User: My target is the UPF0102 protein EV700_3316, from Pseudomonadota: MESPTPLHLAAGQAAEDAACDFLAREGYHPLYRNFRSRRGEIDIIAIRGDLLVFVEVRYRASDSFGGALASVSRSKQQKIIATARYFLHHRPRFSDRAVRFDVIAITGNPGHWQFQWIPAAFLAE

My starting design is a 94-residue minibinder: SKPERMLAPVLRMLRRKPSTPRAKFDLNFALNTLISLLVEEPPEEAVRILRRARRILRRYAPPEVVERFFRLARRVLSDFESPEEVEEIFRRVR

Predicted complex (target, then binder):
């Protein structure tokens, strides 16, 4: 499948790449990207030592960081949590690791990214 | 209190006496999630949460679950705190 990437999709993909680079600088190793199940999707799954992190990446071209920027709807949280449960159920090698759900909000453009990282942004209840 | 709120889901699961593979998976997932919250807490609060967890787990959970929880908690905190701070936290939990 070889179609040109629309400009706004390329910006979102570039932001996700930047999120992975950001996580790497913070000592995390991205293991999976765009992991999908019938329950939902997780943008990045990363590990640091004994901590496994499921990351939602939010991107906006403007640097407006209102109260809703890093927030994830309860419905989306539940889909991410369900997908993480699915991931772990099928990969027992990760069962002995702490689990965290993060949000990374990104504004700007390549070379000029601004990051807001919210560790433990929501709980798996 | 914060420790009580954070441990409430785990307590509810344990009081139902989980025995099926699904229930044991859910308990493990909840415990692993709780451990990640310790990383975000100042040492004083991590001690309070761990003390509460010890009381609940020793009362309601099999010994192997208790042992695994504290082994994982120490390993995770060691990734984010100095060895001296980790030892101090677990000394205060005892």
């Amino acid at each position: 499948m070889e179609s040109p990437t629309p400009l706004h999709l390329a910006a979102g993909q570039a932001a996700e790449d930047a999120a992975c680079d950001f996580l790497a600088r913070e000592g995390y190793h991205p293991l999976y990207r765009n992991f999908r199940s019938r329950r939902g999707e997780i943008d990045i799954i990363a590990i640091r030592g004994d901590l496994l992190v499921f990351v939602e990446v939010r991107y906006r071209a403007s640097d407006s960081f209102g109260g809703a920027l890093a927030s994830v709807s309860r419905s989306k949280q539940q889909k991410i949590i369900a997908t993480a449960r699915y991931f772990l159920h099928h990969r027992p090698r990760f069962s002995d690791r702490a689990v965290r759900f993060d949000v990374i909000a990104i504004t700007g453009n390549p070379g000029h990214w601004q990051f807001q990282w919210i560790p433990a942004a929501f709980l798996a209840e | 209190s914060k420790p009580e709120r954070m441990l409430a889901p785990v307590l509810r699961m344990l009081r139902r006496k989980p025995s099926t593979p699904r229930a044991k998976f859910d308990l493990n997932f909840a415990l692993n999630t709780l451990i990640s919250l310790l990383v975000e807490e100042p040492p004083e609060e991590a001690v309070r949460i761990l003390r509460r967890a010890r009381r609940i787990l020793r009362r309601y959970a099999p010994p192997e679950v208790v042992e695994r929880f504290f082994r994982l908690a120490r390993r995770v905190l060691s990734d984010f705190e100095s060895p001296e701070e980790v030892e101090e936290i677990f000394r205060r939990v005892r």

How does it sit on the target?

Reply: The structures and binding effects here are computed estimates that only experiments could confirm. Binder helix 2 runs from the target helix bearing Arg85 and Leu88 along the target strand from Ala98 to Arg100. Binder helix 4 lies beside it, facing the target loops that carry Asp50 and Asp96.

User: Call the best binder so far the parent sequence. The first step is Arg75→Val in helix 4, where arginine forms salt bridges with target Asp50 and Asp96. Better binder, worse, or equivalent?

Reply: Predicted to be worse. Valine still touches target Asp50, but the salt bridges vanish, suggesting that this acidic patch prefers a positive partner.

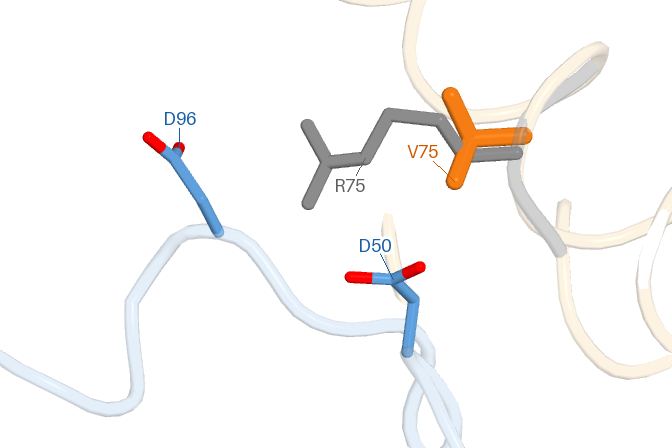
Arg75→Val, with the old side chain gray, the new one orange, and target Asp50 and Asp96 blue. The close-ups each come from a single predicted structure, whose polar contacts are dashed; some don't hold up in repeat predictions, and the text doesn't count them.

User: Binder Phe29 nestles among target Ile81, Arg85, Leu88, Val99, Phe101 and Ala124, while binder Leu72 meets target Asp96 and Arg97. Is binding diminished by Phe29→Trp + Leu72→Tyr?

Reply: Yes, predicted binding drops sharply, and no reliable pose emerges. Both side chains grow, so either could crowd the interface.

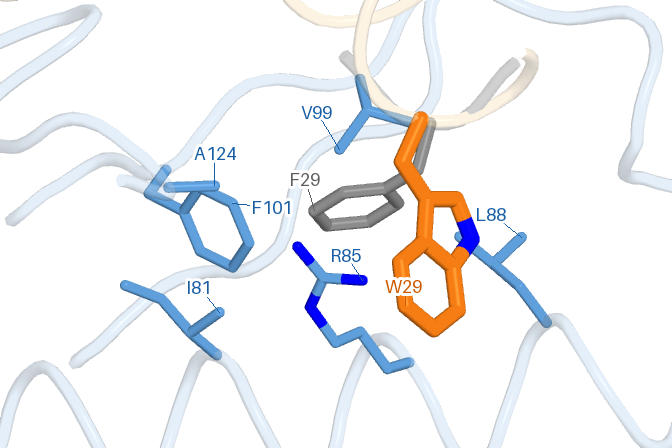
Phe29→Trp overlaid on the parent pose, near target Leu88, Val99 and Phe101.

User: Does Phe29→Trp alone, in that largely hydrophobic pocket, undermine what the parent sequence does well?

Reply: Yes, severely, in the prediction. The binder cannot be placed with confidence, probably because the larger indole ring overfills the pocket.

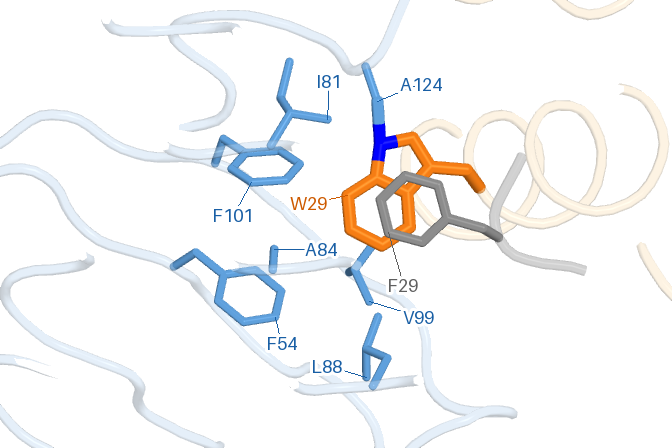
Phe29→Trp among target Phe54, Ile81, Leu88 and Phe101.

User: In helix 2, Asn32 hydrogen-bonds to the backbone of target Ser95, Arg97 and Val99 and touches target Ala98. How does Asn32→Ala compare?

Reply: It is a far worse predicted binder, with no dependable pose. A methyl group cannot hydrogen-bond, which likely leaves the target's exposed backbone short of partners.

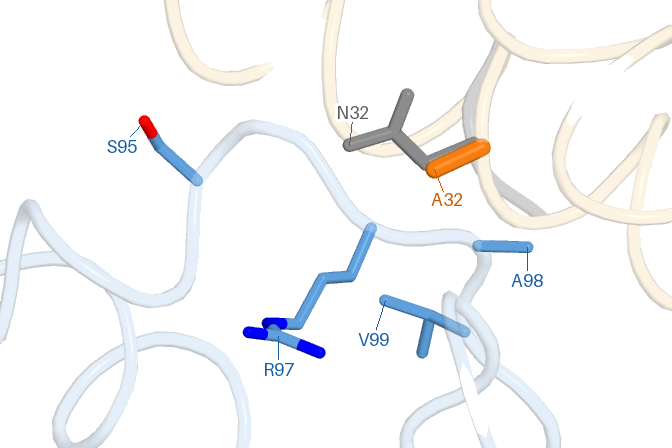
Asn32→Ala overlaid on the parent pose, beside target Ser95, Arg97 and Val99.

User: Asp26, also in helix 2, forms a salt bridge with target Arg85. Is binding diminished by Asp26→Tyr?

Reply: Yes, it is expected to fall steeply, and the binding geometry becomes uncertain. Lost charge pairing, added bulk or both could be responsible.

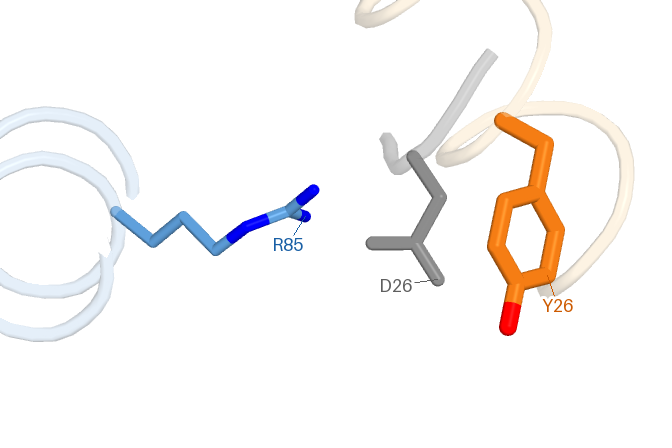
Asp26→Tyr overlaid on the parent pose, beside target Arg85.

User: Met6 in helix 1 has no steady target contact, and Thr33 in helix 2 only grazes target Val99 and Ala124. Does Met6→Gln + Thr33→Gln undermine the parent sequence?

Reply: No, it builds on it, with a large predicted gain. Binder Gln6 touches target Leu123, while binder Gln33 lies against target Leu123 and Ala124 and hydrogen-bonds to the latter's backbone. Binder Phe29 loses touch with target Ile81. Glutamine's reach at position 33 plausibly secures the target's terminal loop, though neither mutation is tested alone. Both join the parent sequence.

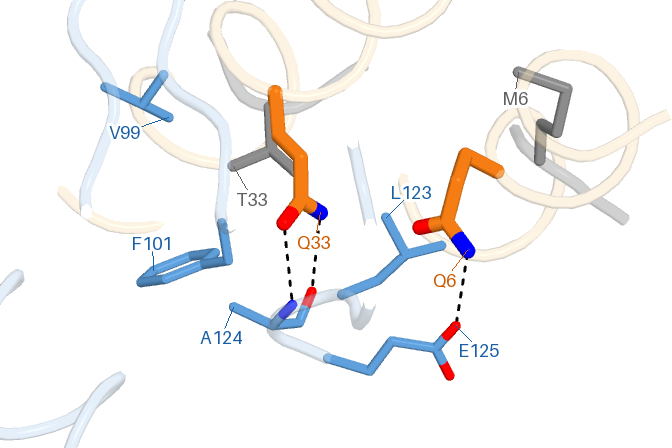
Met6→Gln + Thr33→Gln near target Val99, Leu123 and Ala124.

User: Binder Ser36 hydrogen-bonds to the backbone of target Val99 and touches target Arg100. Binder Val76 rests on target Asp50 and Ala98. Is Ser36→Asp + Val76→Tyr better, worse, or equivalent?

Reply: Far worse, as modelled, with no trustworthy pose. A carboxylate against the strand or a large ring replacing valine could each disrupt the fit.

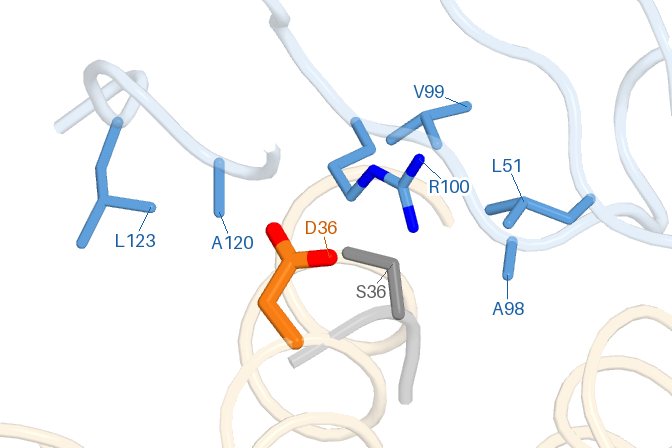
Ser36→Asp overlaid on the parent pose, near target Val99 and Arg100.

User: Binder Asp79 hydrogen-bonds with target Arg48 and Asp50, but sits near the latter's like charge. Is binding diminished by Val76→Tyr + Asp79→Tyr?

Reply: Yes, greatly, by prediction, and the complex is poorly defined. Any relief of repulsion seems outweighed by bulk or lost hydrogen bonding.

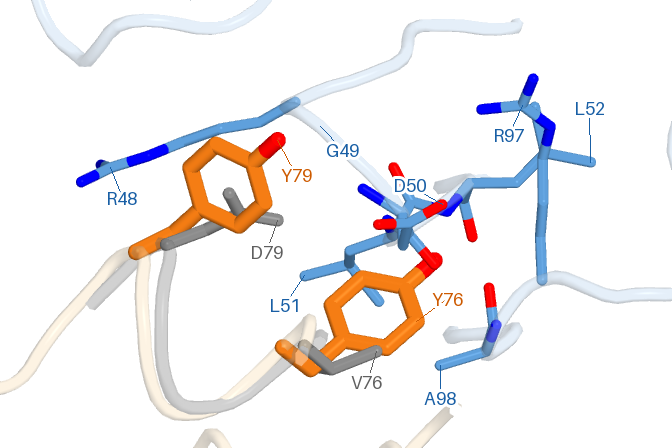
Val76→Tyr + Asp79→Tyr overlaid on the parent pose, near target Arg48, Asp50 and Ala98.

User: Does Val76→Phe, at that contact with target Asp50 and Ala98, undermine the parent sequence?

Reply: Yes, the computed loss is large. The ring keeps those partners and adds target Leu51, but binder Leu37, Glu40 and Leu72 lose their links to target Leu123, Arg100 and Arg97, respectively. It may wedge the surfaces apart.

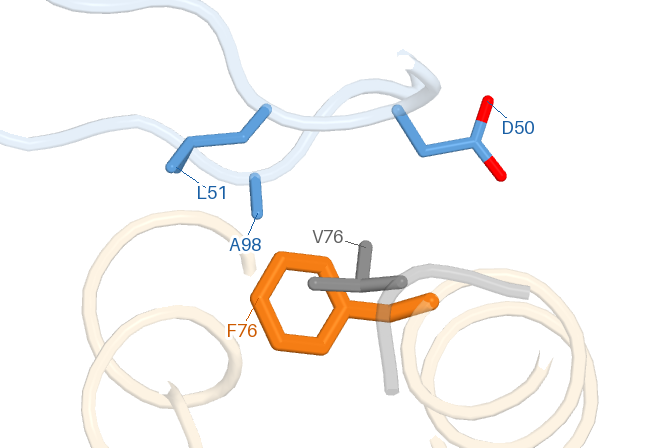
Val76→Phe beside target Asp50, Leu51 and Ala98.

User: Evaluate Asn32→Ile, replacing the amide that bonds to the backbone of target Ser95 and Arg97.

Reply: A much worse predicted binder, without a settled pose. As with alanine, the missing polar group is the likely cause, and hydrophobic bulk does not compensate.

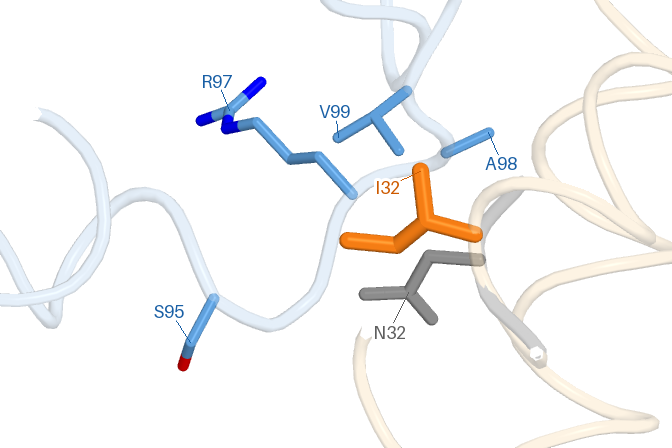
Asn32→Ile overlaid on the parent pose, beside target Ser95 and Arg97.

User: Binder Arg75 now also hydrogen-bonds to the backbone of target Asp96, alongside its salt bridges. Is binding diminished by Arg75→Met?

Reply: Yes, modelled binding is far weaker. Methionine retains only packing against target Asp50. Together with the valine result, this suggests that length cannot replace arginine's charged, hydrogen-bonding tip.

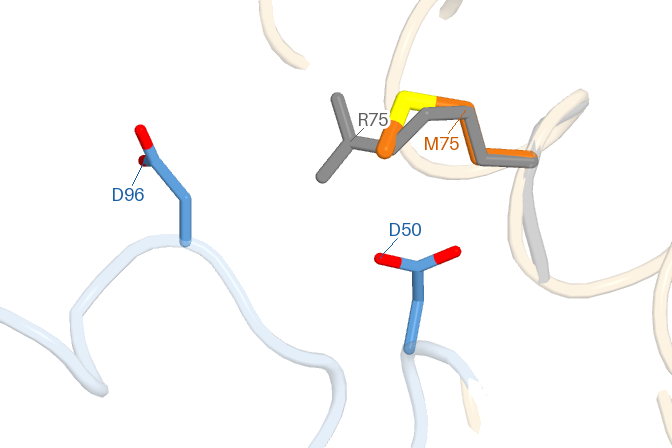
Arg75→Met beside target Asp50 and Asp96.

User: Binder Asn32 and Val76 both touch target Ala98. Does Asn32→Gln + Val76→Arg undermine that arrangement?

Reply: Yes, predicted binding suffers badly, and no convincing pose appears. Arginine may crowd position 76, as phenylalanine seems to, but this step cannot separate the mutations.

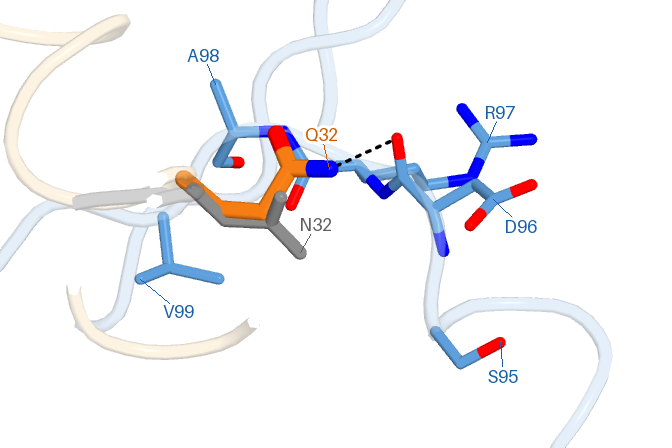
Asn32→Gln beside target Ser95 through Val99.

User: Binder Phe29 fills the pocket by target Leu88 and Phe101, while binder Arg68 just brushes target Asp96. Is Phe29→Val + Arg68→His better, worse, or equivalent?

Reply: Far worse in the prediction, with its placement unresolved. Valine probably underfills the pocket, although histidine may contribute.

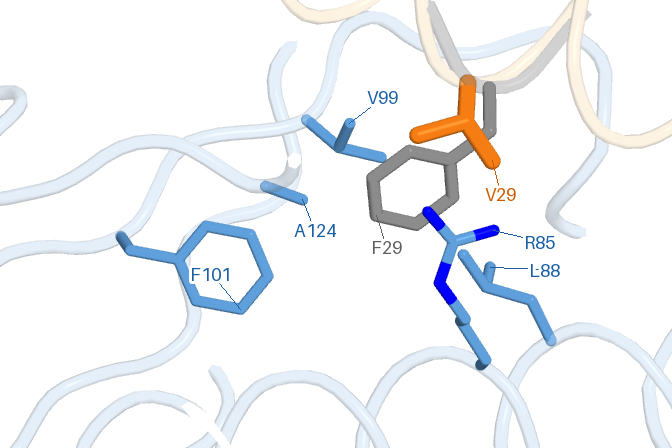
Phe29→Val overlaid on the parent pose, among target Leu88, Val99 and Phe101.

User: Is binding diminished by Ser36→Gly, where serine bonds to the backbone of target Val99 and touches target Arg100?

Reply: No, predicted binding is enhanced. Glycine only skims target Leu51 and Ala98 through Arg100, but binder Val39 now meets target Leu51. Removing the side chain may let helix 2 settle closer, repaying the lost hydrogen bond. Gly36 joins the parent sequence.

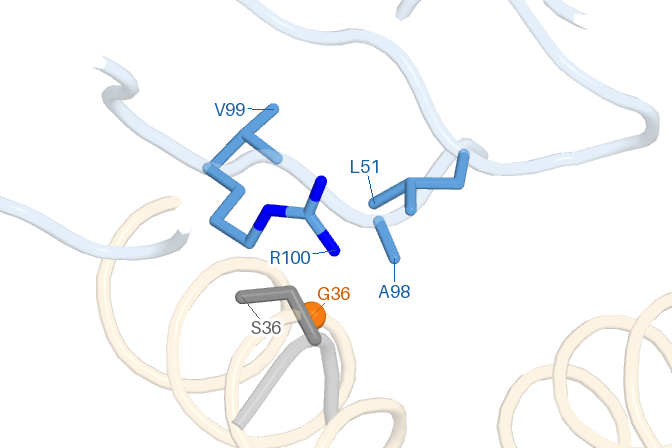
Ser36→Gly near target Leu51, Ala98, Val99 and Arg100.

User: Binder Phe25 lies against target Arg85, Leu88 and His89, next to binder Asp26's salt bridge. Does Phe25→Tyr + Asp26→Pro undermine the parent sequence?

Reply: Yes, heavily, as computed. Tyrosine touches only target Arg85, and proline makes no lasting contact. Binder Asn28 and Asp79 also lose hydrogen bonds to target Ser95 and Arg48, respectively. Proline removes the charge and may distort the helix, but tyrosine's share is unknown.

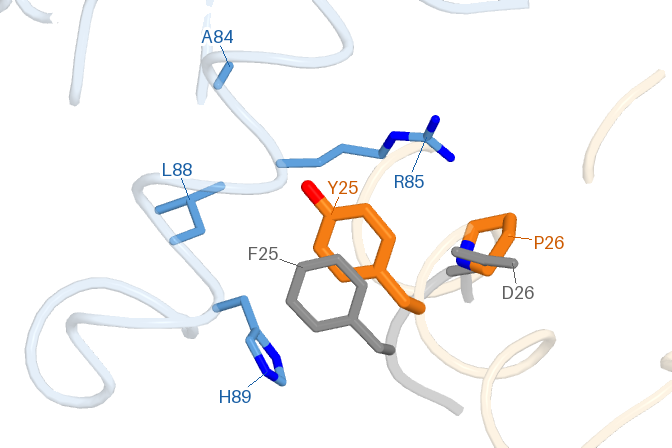
Phe25→Tyr + Asp26→Pro beside target Arg85, Leu88 and His89.

User: Evaluate Asn32→Gln alone, where asparagine grips the target backbone at Ser95, Arg97 and Val99.

Reply: About equivalent in predicted binding, so Asn32 stays. Glutamine bonds to the backbone of target Phe94 and Arg97, and the main-chain bond to target Val99 survives. An amide seems to be what matters. That points to Val76→Arg in the earlier pair, though that parent sequence still had Ser36.

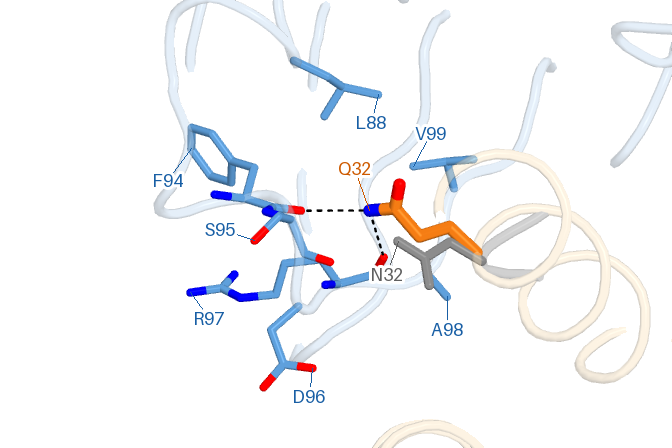
Asn32→Gln near target Phe94, Arg97 and Val99.

User: In helix 1, Lys2 hydrogen-bonds to the backbone of target Ala120, and Met13 has no stable target partner. Is binding diminished by Lys2→Val + Met13→Asn?

Reply: No, it is predicted to be essentially undiminished. Valine grazes target Ala120 and Leu123, and asparagine grazes target Glu125. Binder Gln6 and Val10 pick up contact with target Leu123, binder Glu40 trades target Pro119 for Tyr28, and binder Asp79 loses its bond to target Arg48. Gains and losses apparently cancel, and neither mutation is kept.

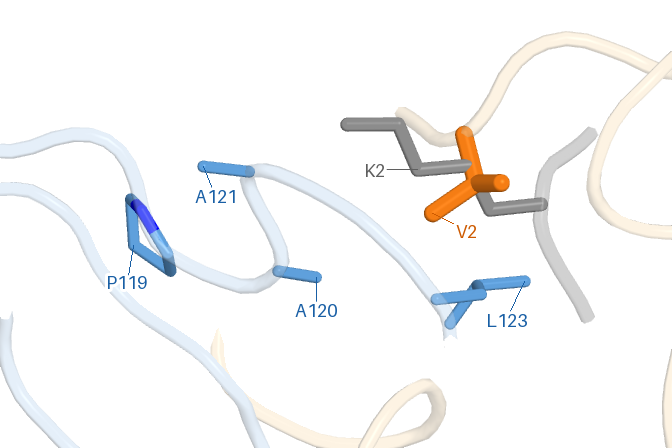
Lys2→Val near target Ala120 and Leu123.

User: Phe80 in helix 4 leans on target Tyr28, Arg48 and Leu51. Does Phe80→Met undermine the parent sequence?

Reply: No, it keeps pace in the prediction. Methionine holds target Arg48 and Leu51 but not Tyr28, and binder Asp79 loses its bond to target Arg48. A flexible hydrophobic chain appears sufficient, but Phe80 stays.

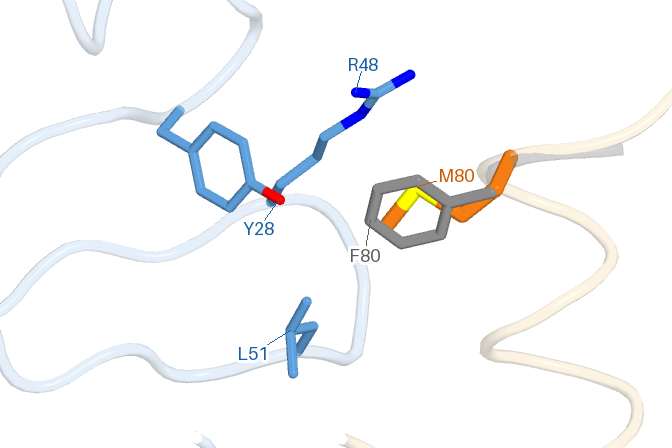
Phe80→Met beside target Tyr28, Arg48 and Leu51.

User: Binder Gly36 lightly brushes target Leu51 and the strand around target Val99. Is Gly36→Val better, worse, or equivalent?

Reply: A far worse binder, by prediction. Valine presses on target Val99 and Arg100, while binder Leu37, Val39 and Glu40 lose target Leu123, Leu51 and Pro119, respectively. Its branched side chain likely props the helix away.

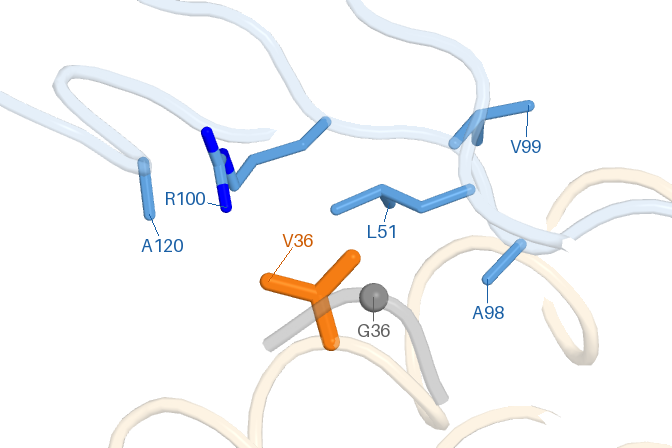
Gly36→Val near target Leu51, Val99 and Arg100.

User: Which design comes out best overall?

Reply: The one carrying Met6→Gln + Thr33→Gln + Ser36→Gly, which has a confidently modelled interface and is predicted to bind far better than the start: SKPERQLAPVLRMLRRKPSTPRAKFDLNFALNQLIGLLVEEPPEEAVRILRRARRILRRYAPPEVVERFFRLARRVLSDFESPEEVEEIFRRVR

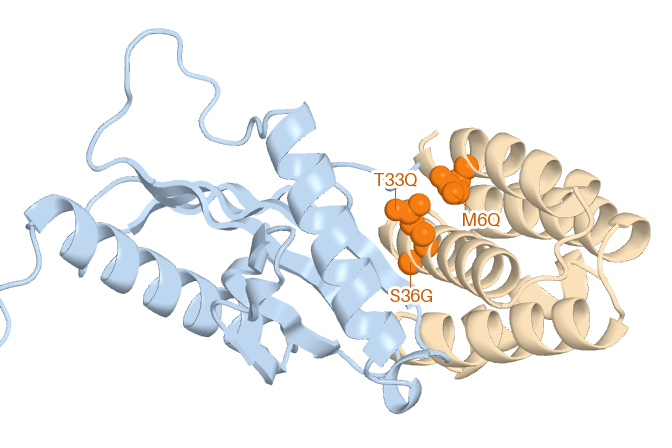
The final complex, with the target pale blue, the binder pale orange, and side chains that differ from the start as orange spheres.

User: What does this target want from a binder?

Reply: The predictions favor a helix lying close along the target's Ala98 to Arg100 strand, with glycine at binder position 36 and an amide at 32 to bond with exposed backbone. They favor binder Phe29 in the hydrophobic pocket, Phe25 and acidic Asp26 against the target helix, and positive Arg75 between target Asp50 and Asp96. Binder Gln6 and Gln33 are favored as a pair, with Gln33 holding the target's terminal loop in the final model. Binder position 76 suits a compact valine, while 80 accepts phenylalanine or methionine.

The predictions argue against resizing binder Phe29, making position 32 nonpolar, removing the charges at 26 or 75, or adding bulk at 36 or 76, where a new local contact can cost contacts elsewhere.